Interviewer: A tryptophan stands out on a strand near the end of our target, a DUF1273 domain-containing protein from Anaerotignum. The binder is a nanobody, numbered sequentially along its chain.

The target sequence: MGRKCFFIGHRDAPFEIYDDLCDVIEQHISKFGVTEFYVGNHGSFDFMAGRAVGVFKKKYANISLYLCLAYYPKKKLELPAYFDGSYLPEGQEMVPYRVAIPRLNRYMIAHSDFVIAYVKNITGGAYVSLEYAEKLQKQGKLHVWKLI

The starting nanobody: QVQLVESGGGLVQTGGSLRLSCAASGRTISNLNAGWFRQAPGKEREFVSSINWNGGSTFYANSVKGRFTISRDNAKNTVYLQMNSLKAEDTAVYYCAAMHSTTDPGSDPLYWAYWGQGTQVTVSS

Predicted starting complex, target first:
Amino acid sequence: MGRKCFFIGHRDAPFEIYDDLCDVIEQHISKFGVTEFYVGNHGSFDFMAGRAVGVFKKKYANISLYLCLAYYPKKKLELPAYFDGSYLPEGQEMVPYRVAIPRLNRYMIAHSDFVIAYVKNITGGAYVSLEYAEKLQKQGKLHVWKLI
Amino acid sequence: QVQLVESGGGLVQTGGSLRLSCAASGRTISNLNAGWFRQAPGKEREFVSSINWNGGSTFYANSVKGRFTISRDNAKNTVYLQMNSLKAEDTAVYYCAAMHSTTDPGSDPLYWAYWGQGTQVTVSS
Repeated sequence: MGRKCFFIGHRDAPFEIYDDLCDVIEQHISKFGVTEFYVGNHGSFDFMAGRAVGVFKKKYANISLYLCLAYYPKKKLELPAYFDGSYLPEGQEMVPYRVAIPRLNRYMIAHSDFVIAYVKNITGGAYVSLEYAEKLQKQGKLHVWKLI
Repeated sequence: QVQLVESGGGLVQTGGSLRLSCAASGRTISNLNAGWFRQAPGKEREFVSSINWNGGSTFYANSVKGRFTISRDNAKNTVYLQMNSLKAEDTAVYYCAAMHSTTDPGSDPLYWAYWGQGTQVTVSS
């Protein structure tokens, strides 16, 4: 029923984009019908996205937020209270360590209706993930929103 | 926190020209795509024109191509619509709008996050 959104962004994304990120997240909730948000655990953009969704969970009913895991955790995870849990995609536990994060991102993009991205560099993992998301958008499989 | 205010509307005769302005305040819109929509009485709001955040691409509805020109001045945080060769069917409330970047350029009003209050343009003979 509800739609799913994944986040792709730089590990060092500047806090100055936070207000824009909040506006785009709220647009996805109120206008695009997103109910499930999935975020990685890899730096500043992921942290800001999770925090922003956490704030909107106080304003909107039926919003879920999950932390995506590339690996099975060796220790119990301590998540901020605004997370509804963690998510390890089926089969991800079998993926070799070297490619676990790229494979997680690819899986999440392929299983999401929307991607919100902050990608300024034309190289690196975030750029590769964005290229894949834009390929799927050309096929009509999801919509990509880019913060500038 | 993005506020958009249109100006420059008014009454004009067929064949005439008007220049609409959209002043943005709060946050800058230099990182947002900007555009113009219009709504005539009893009709749905329709896309008129848009310009990408960096000014590199412009888009026009078929009904206004060759007559209307969109531009932006990011230093003034302002977007313009030059309307020439106006026709009776151009009569509408014109709305300035802004949106965050997306890979699929959208004429769908749903994609546009920020809206002005509108300015009336009336074209009479």

What surrounds that tryptophan?

Designer: The target's W145 lies between V144 and K146, with I148 at the chain's tip. Nearby helical residues include D20, D23, V24, Q27, K31 and F32. The nanobody meets them mostly through CDR3. All structures and outcomes here come from computer prediction, with nothing measured.

Interviewer: What happens with L110F and Y114N in the nanobody's CDR3?

Designer: L110 rests against the target's K31 and F32, while Y114 lies against its D23 and hydrogen-bonds to it. Computed binding goes down sharply, leaving no reliable pose. Asparagine may be too short to replace tyrosine, or phenylalanine too bulky for its spot.

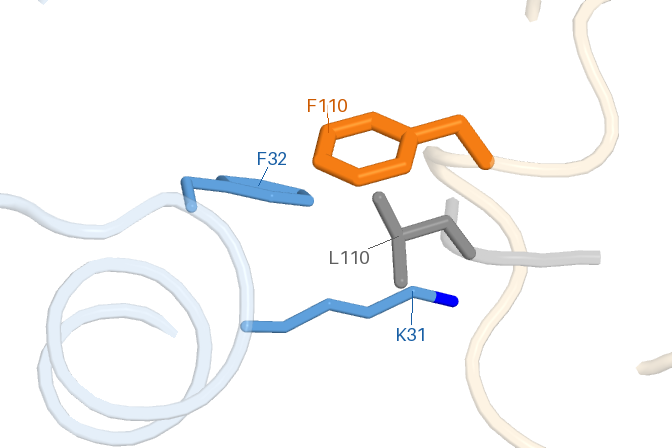
L110F beside the target's K31 and F32, with the old side chain gray, the new one orange and target residues blue. Only one of the repeated predictions is pictured each time, with dashes for its possible hydrogen bonds; the text counts only contacts that most of the models share.

Interviewer: And H100Q with Y114G?

Designer: H100, in CDR3, nestles among the target's D20, V24 and W145, and Y114 bonds to its D23. This design is expected to hurt badly, and its placement is uncertain. Both rings disappear, which plausibly removes much of the contact surface.

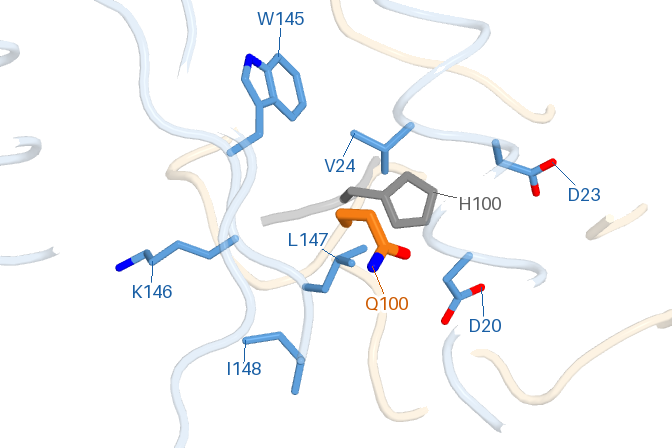
H100Q, overlaid on the earlier pose, near the target's D20, V24 and W145.

Interviewer: How about H100F with T102D?

Designer: Alongside H100, T102 touches the target's W145 and hydrogen-bonds to its V144 backbone. Computed binding goes far down, with no dependable arrangement. Phenylalanine lacks histidine's polar nitrogens, and aspartate cannot donate threonine's hydrogen bond, so either could be responsible.

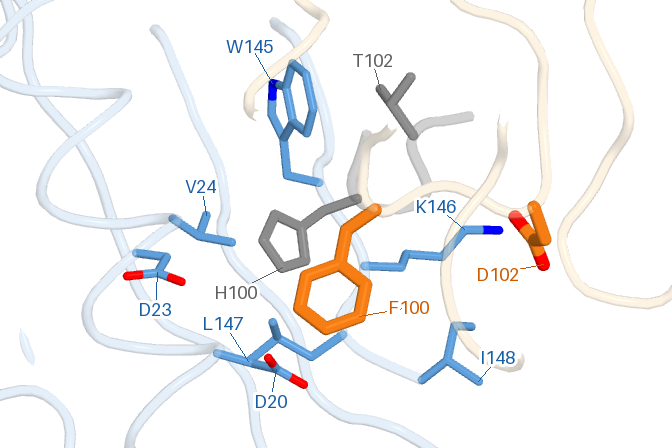
H100F and T102D, overlaid on the earlier pose, near the target's D20, V24 and W145.

Interviewer: What do T103S and L110R do?

Designer: In CDR3, T103 only grazes the target's Q137, and L110 leans on its K31 and F32. Computed binding goes up, so this becomes the running best, carrying both substitutions forward. S103 hydrogen-bonds to Q137, while R110 bonds to the K31 backbone and, through its own backbone, to Q27. These polar links seem to outweigh a lost salt bridge between the nanobody's R27 and the target's D23, though neither substitution can take sole credit.

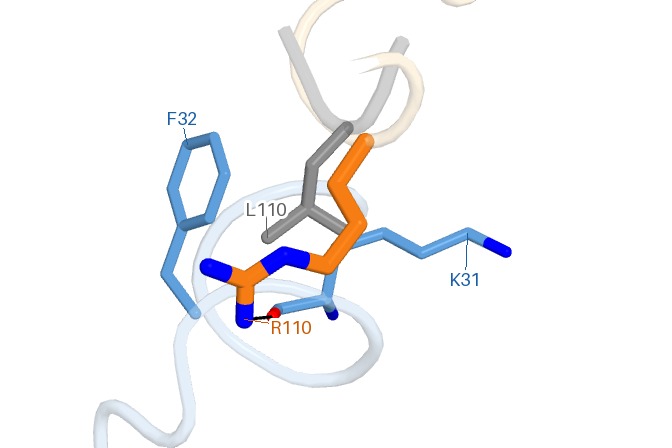
L110R beside the target's K31 and F32.

Interviewer: From there, S101G and Y114S?

Designer: S101, in CDR3, pairs backbone to backbone with the target's K146 and touches K146 and I148. Y114 bonds to its D23. The pair is expected to hurt greatly, and the complex is no longer well defined. Glycine may loosen the backbone pairing, and serine probably cannot reach D23.

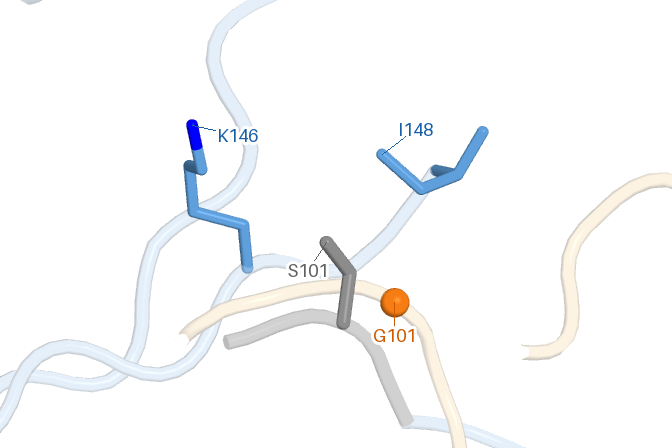
S101G, overlaid on the earlier pose, near the target's K146 and I148.

Interviewer: What if S101G comes with Y111I?

Designer: S101 lies along the target strand, while CDR3's Y111 sits against the target's F32 and W145 and makes a backbone hydrogen bond to Q27. Down goes computed binding, a long way, with no trustworthy pose. Isoleucine may fit those aromatic neighbours poorly, but the glycine is also a suspect.

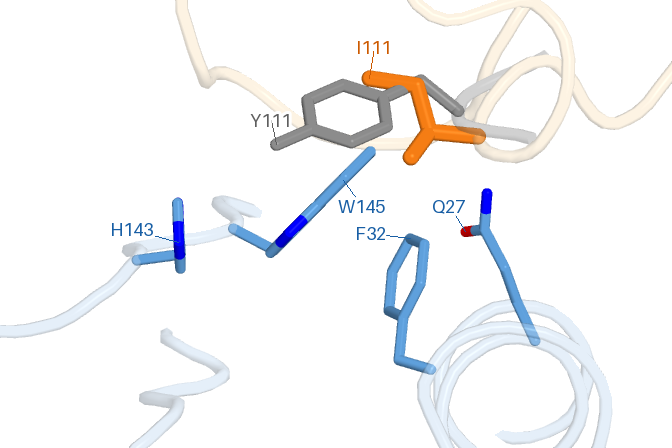
Y111I, overlaid on the earlier pose, near the target's Q27, F32 and W145.

Interviewer: In CDR1, what about R27Y and N31D?

Designer: The nanobody's R27 forms a salt bridge with the target's D20. N31 hydrogen-bonds to that same aspartate and touches I148. Computed binding goes down steeply, and the docking is unresolved. Removing a positive charge and adding a negative one beside D20 probably turns attraction into repulsion.

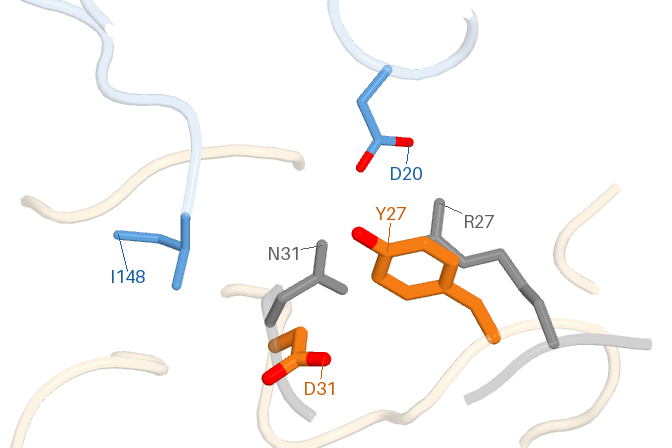
R27Y and N31D, overlaid on the earlier pose, near the target's D20 and I148.

Interviewer: And R27K with W53E?

Designer: R27 pairs with the target's D20, and W53, in CDR2, covers its I148. This is expected to hurt severely, with no settled pose. Lysine keeps the charge, so I suspect the glutamate, a poor partner for isoleucine, though the two are not separated.

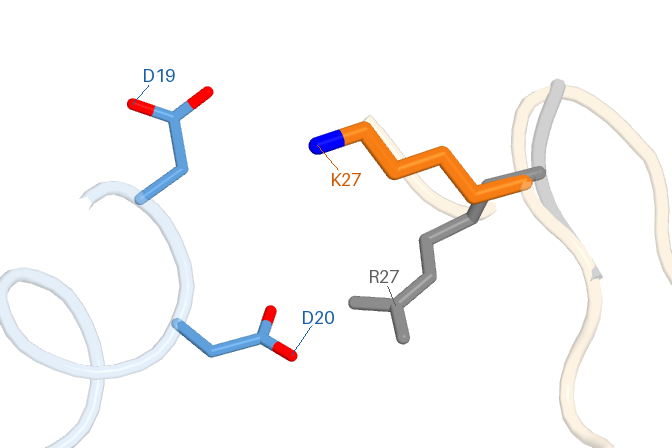
R27K, overlaid on the earlier pose, near the target's D19 and D20.

Interviewer: What comes of P105T and A113L?

Designer: Neither of these CDR3 residues has a lasting contact with the target. Computed binding goes up by a large margin, and both substitutions join the running best. L113 now lies against the target's D23 and Q27, and the nanobody's H100 gains contact with L147. Leucine probably fills space along the helix that alanine leaves empty. T105 still makes no persistent contact, but it could contribute through loop shape.

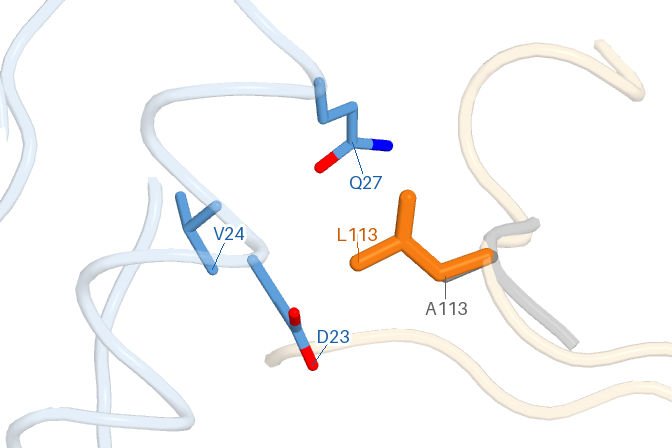
A113L beside the target's D23, V24 and Q27.

Interviewer: On that background, S101D and W112F?

Designer: S101 pairs with the target's K146, and CDR3's W112 just brushes its Q27. Computed binding goes down. D101 keeps the pairing and adds a salt bridge to K146, F112 still skims Q27, and the nanobody's R27 regains its bridge to D23. However, R110 loses its bond to the target's K31 backbone. The contacts don't readily explain the drop, and added salt bridges evidently guarantee nothing.

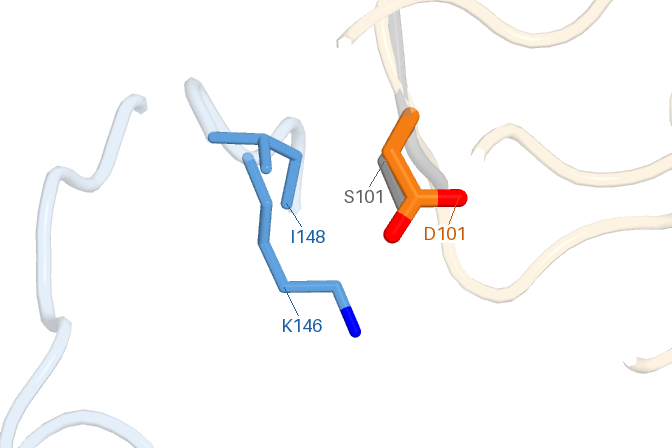
S101D beside the target's K146 and I148.

Interviewer: How do H100L and L113R fare?

Designer: H100 now touches the target's D20, V24 and L147, and L113 its D23 and Q27. They are expected to hurt heavily, and no pose is convincing. Leucine may miss histidine's flat, partly polar fit, or arginine may crowd the helix despite the acidic neighbour.

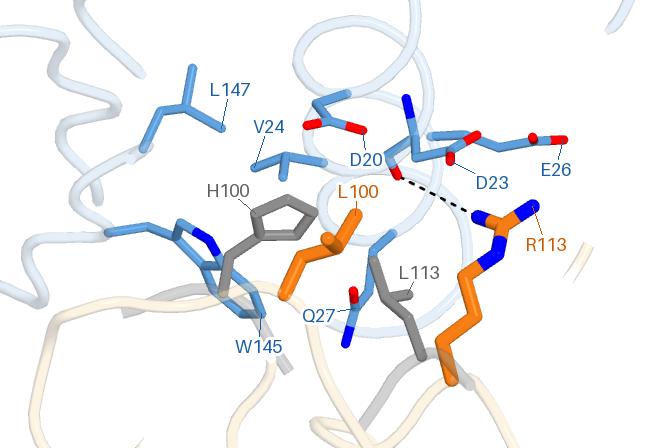
H100L and L113R near the target's D20, D23, V24 and Q27.

Interviewer: S101H together with Y111R?

Designer: S101 adjoins the target's K146 and I148, and Y111 its F32 and W145. Computed binding goes down drastically, leaving the placement in doubt. Histidine could crowd the strand, while arginine puts a charge where an aromatic ring may fit better.

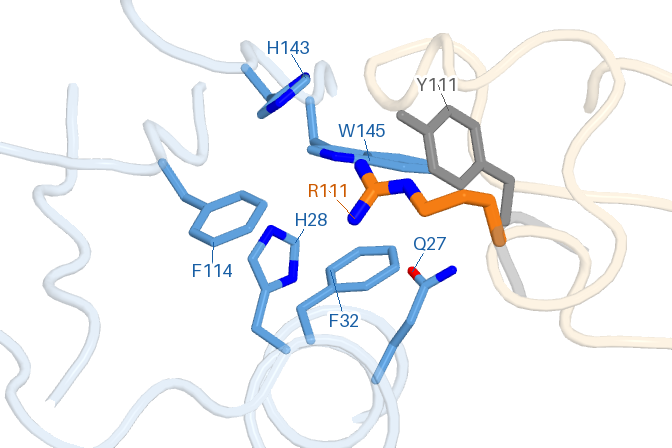
Y111R, overlaid on the earlier pose, near the target's F32, H143 and W145.

Interviewer: What about W53N and T102I?

Designer: W53 covers the target's I148, while T102 bonds to its V144 backbone and touches W145. The design is expected to hurt a great deal and has no clear docking. Asparagine offers much less nonpolar surface and isoleucine has no hydroxyl, so both holds on this segment may weaken.

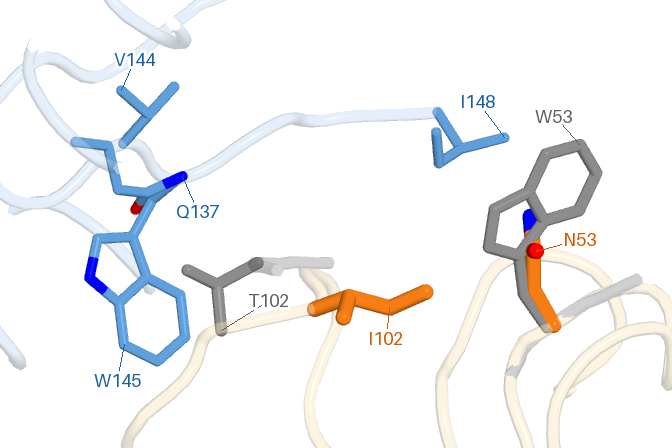
T102I and W53N, overlaid on the earlier pose, near the target's V144, W145 and I148.

Interviewer: And W112A with L113Q?

Designer: W112 hardly meets the target's Q27, whereas L113 rests on both D23 and Q27. Computed binding goes far down, without a credible pose. Glutamine gives up leucine's nonpolar tip, and the tryptophan may support CDR3 itself despite touching so little target.

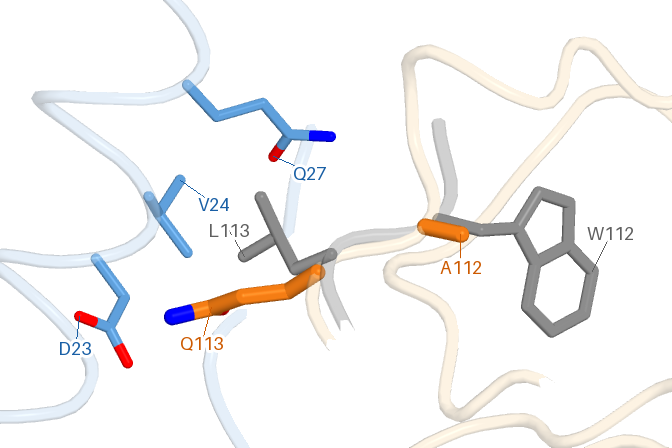
L113Q and W112A, overlaid on the earlier pose, near the target's D23, V24 and Q27.

Interviewer: Suppose L113Q comes with S101Q instead?

Designer: The starting contacts are L113 on the target helix and S101 on its K146 and I148. This is expected to hurt, though less severely. Q113 touches and hydrogen-bonds to Q27 but leaves D23. Q101 keeps only the backbone pairing. The nanobody's N31 and W53 both lose I148, and N31 loses D20, a plausible cause of the decline. Since Q113 permits a pose here, W112A looks the likelier culprit in the previous design.

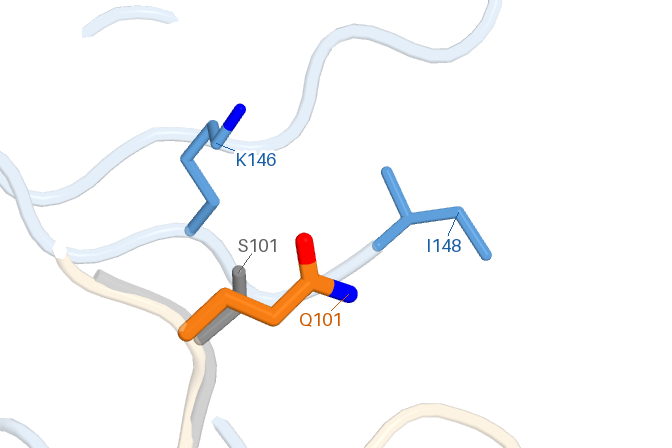
S101Q beside the target's K146 and I148.

Interviewer: What follows from L113S and Y114N?

Designer: Both original residues lie against the target's D23, with L113 also reaching Q27. Computed binding goes down markedly, and the pose is unreliable. Shortening these neighbours probably uncovers the helix. Every design replacing Y114 fares this way, although each carries another substitution.

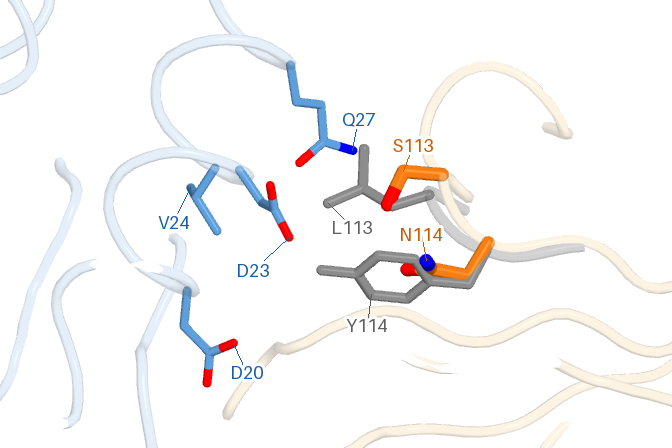
L113S and Y114N, overlaid on the earlier pose, near the target's D23 and Q27.

Interviewer: How about R110L and Y111F?

Designer: Both original residues make backbone hydrogen bonds to the target's Q27. R110 also bonds to the K31 backbone, and Y111 touches F32 and W145. Computed binding goes down. F111 retains the tyrosine's contacts and L110 retains Q27, but the K31 bond disappears. That suggests arginine's side chain is useful, although tyrosine's missing hydroxyl may matter too.

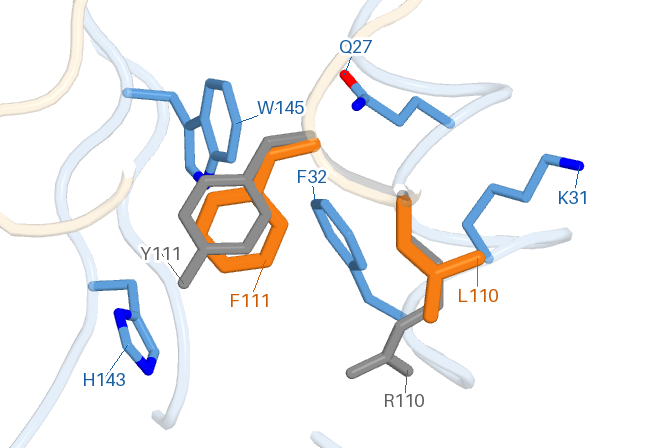
Y111F and R110L near the target's Q27, K31, F32 and W145.

Interviewer: And N31L with L113Y?

Designer: N31 bonds to the target's D20 and touches I148, while L113 lies on D23 and Q27. The combination is expected to hurt substantially, with no secure placement. Leucine cannot make asparagine's side-chain hydrogen bond, and tyrosine may be too large against the helix.

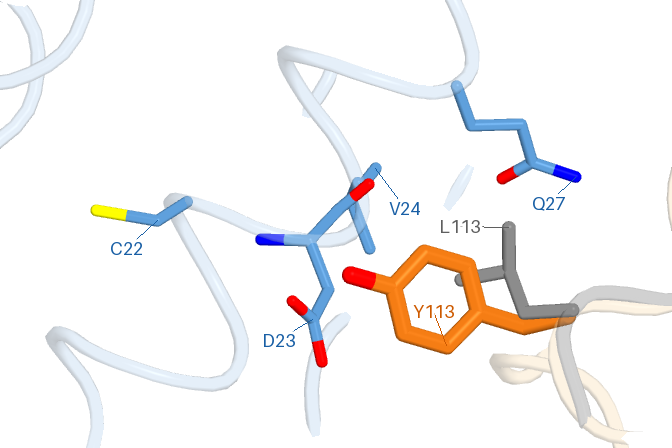
L113Y, overlaid on the earlier pose, near the target's D23, V24 and Q27.

Interviewer: Which design comes out best overall?

Designer: The one carrying T103S, P105T, L110R and A113L. Its computed binding is far above the start's, and its interface is confidently predicted.

Its sequence: QVQLVESGGGLVQTGGSLRLSCAASGRTISNLNAGWFRQAPGKEREFVSSINWNGGSTFYANSVKGRFTISRDNAKNTVYLQMNSLKAEDTAVYYCAAMHSTSDTGSDPRYWLYWGQGTQVTVSS

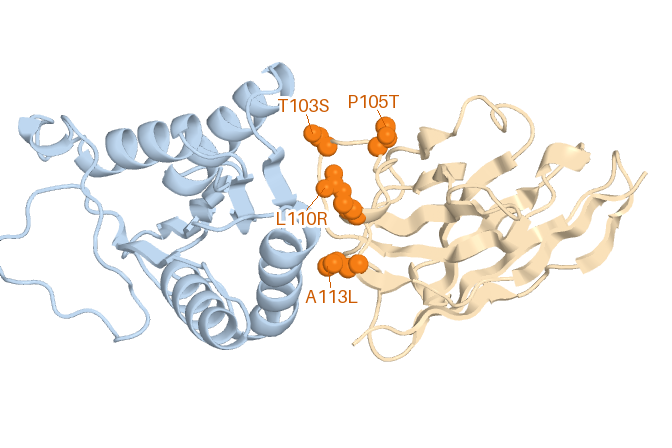
The whole final complex, with the target pale blue, the binder pale orange and side chains that differ from the start as orange spheres.

Interviewer: So what does this target want from a binder?

Designer: The predictions favor a CDR3 that spans the target's helical face and terminal strand. Along the strand, they favor a small S101 pairing with K146, a T102 hydroxyl for the V144 backbone, and W53 covering I148, with S103 reaching Q137 nearby. H100 sits among D20, V24 and L147, and an aromatic residue at binder position 111 meets F32 and W145.

On the helical side, they favor positive R27 and neutral, polar N31 facing D20, R110 reaching the K31 backbone, a medium nonpolar L113 against D23 and Q27, and Y114 bonding to D23.

They argue against acidic residues facing D20 or I148, glycine or bulk at binder position 101, and stripping the rings from H100, Y111, W112 or Y114. Because the substitutions come in pairs, each single-position preference remains an inference.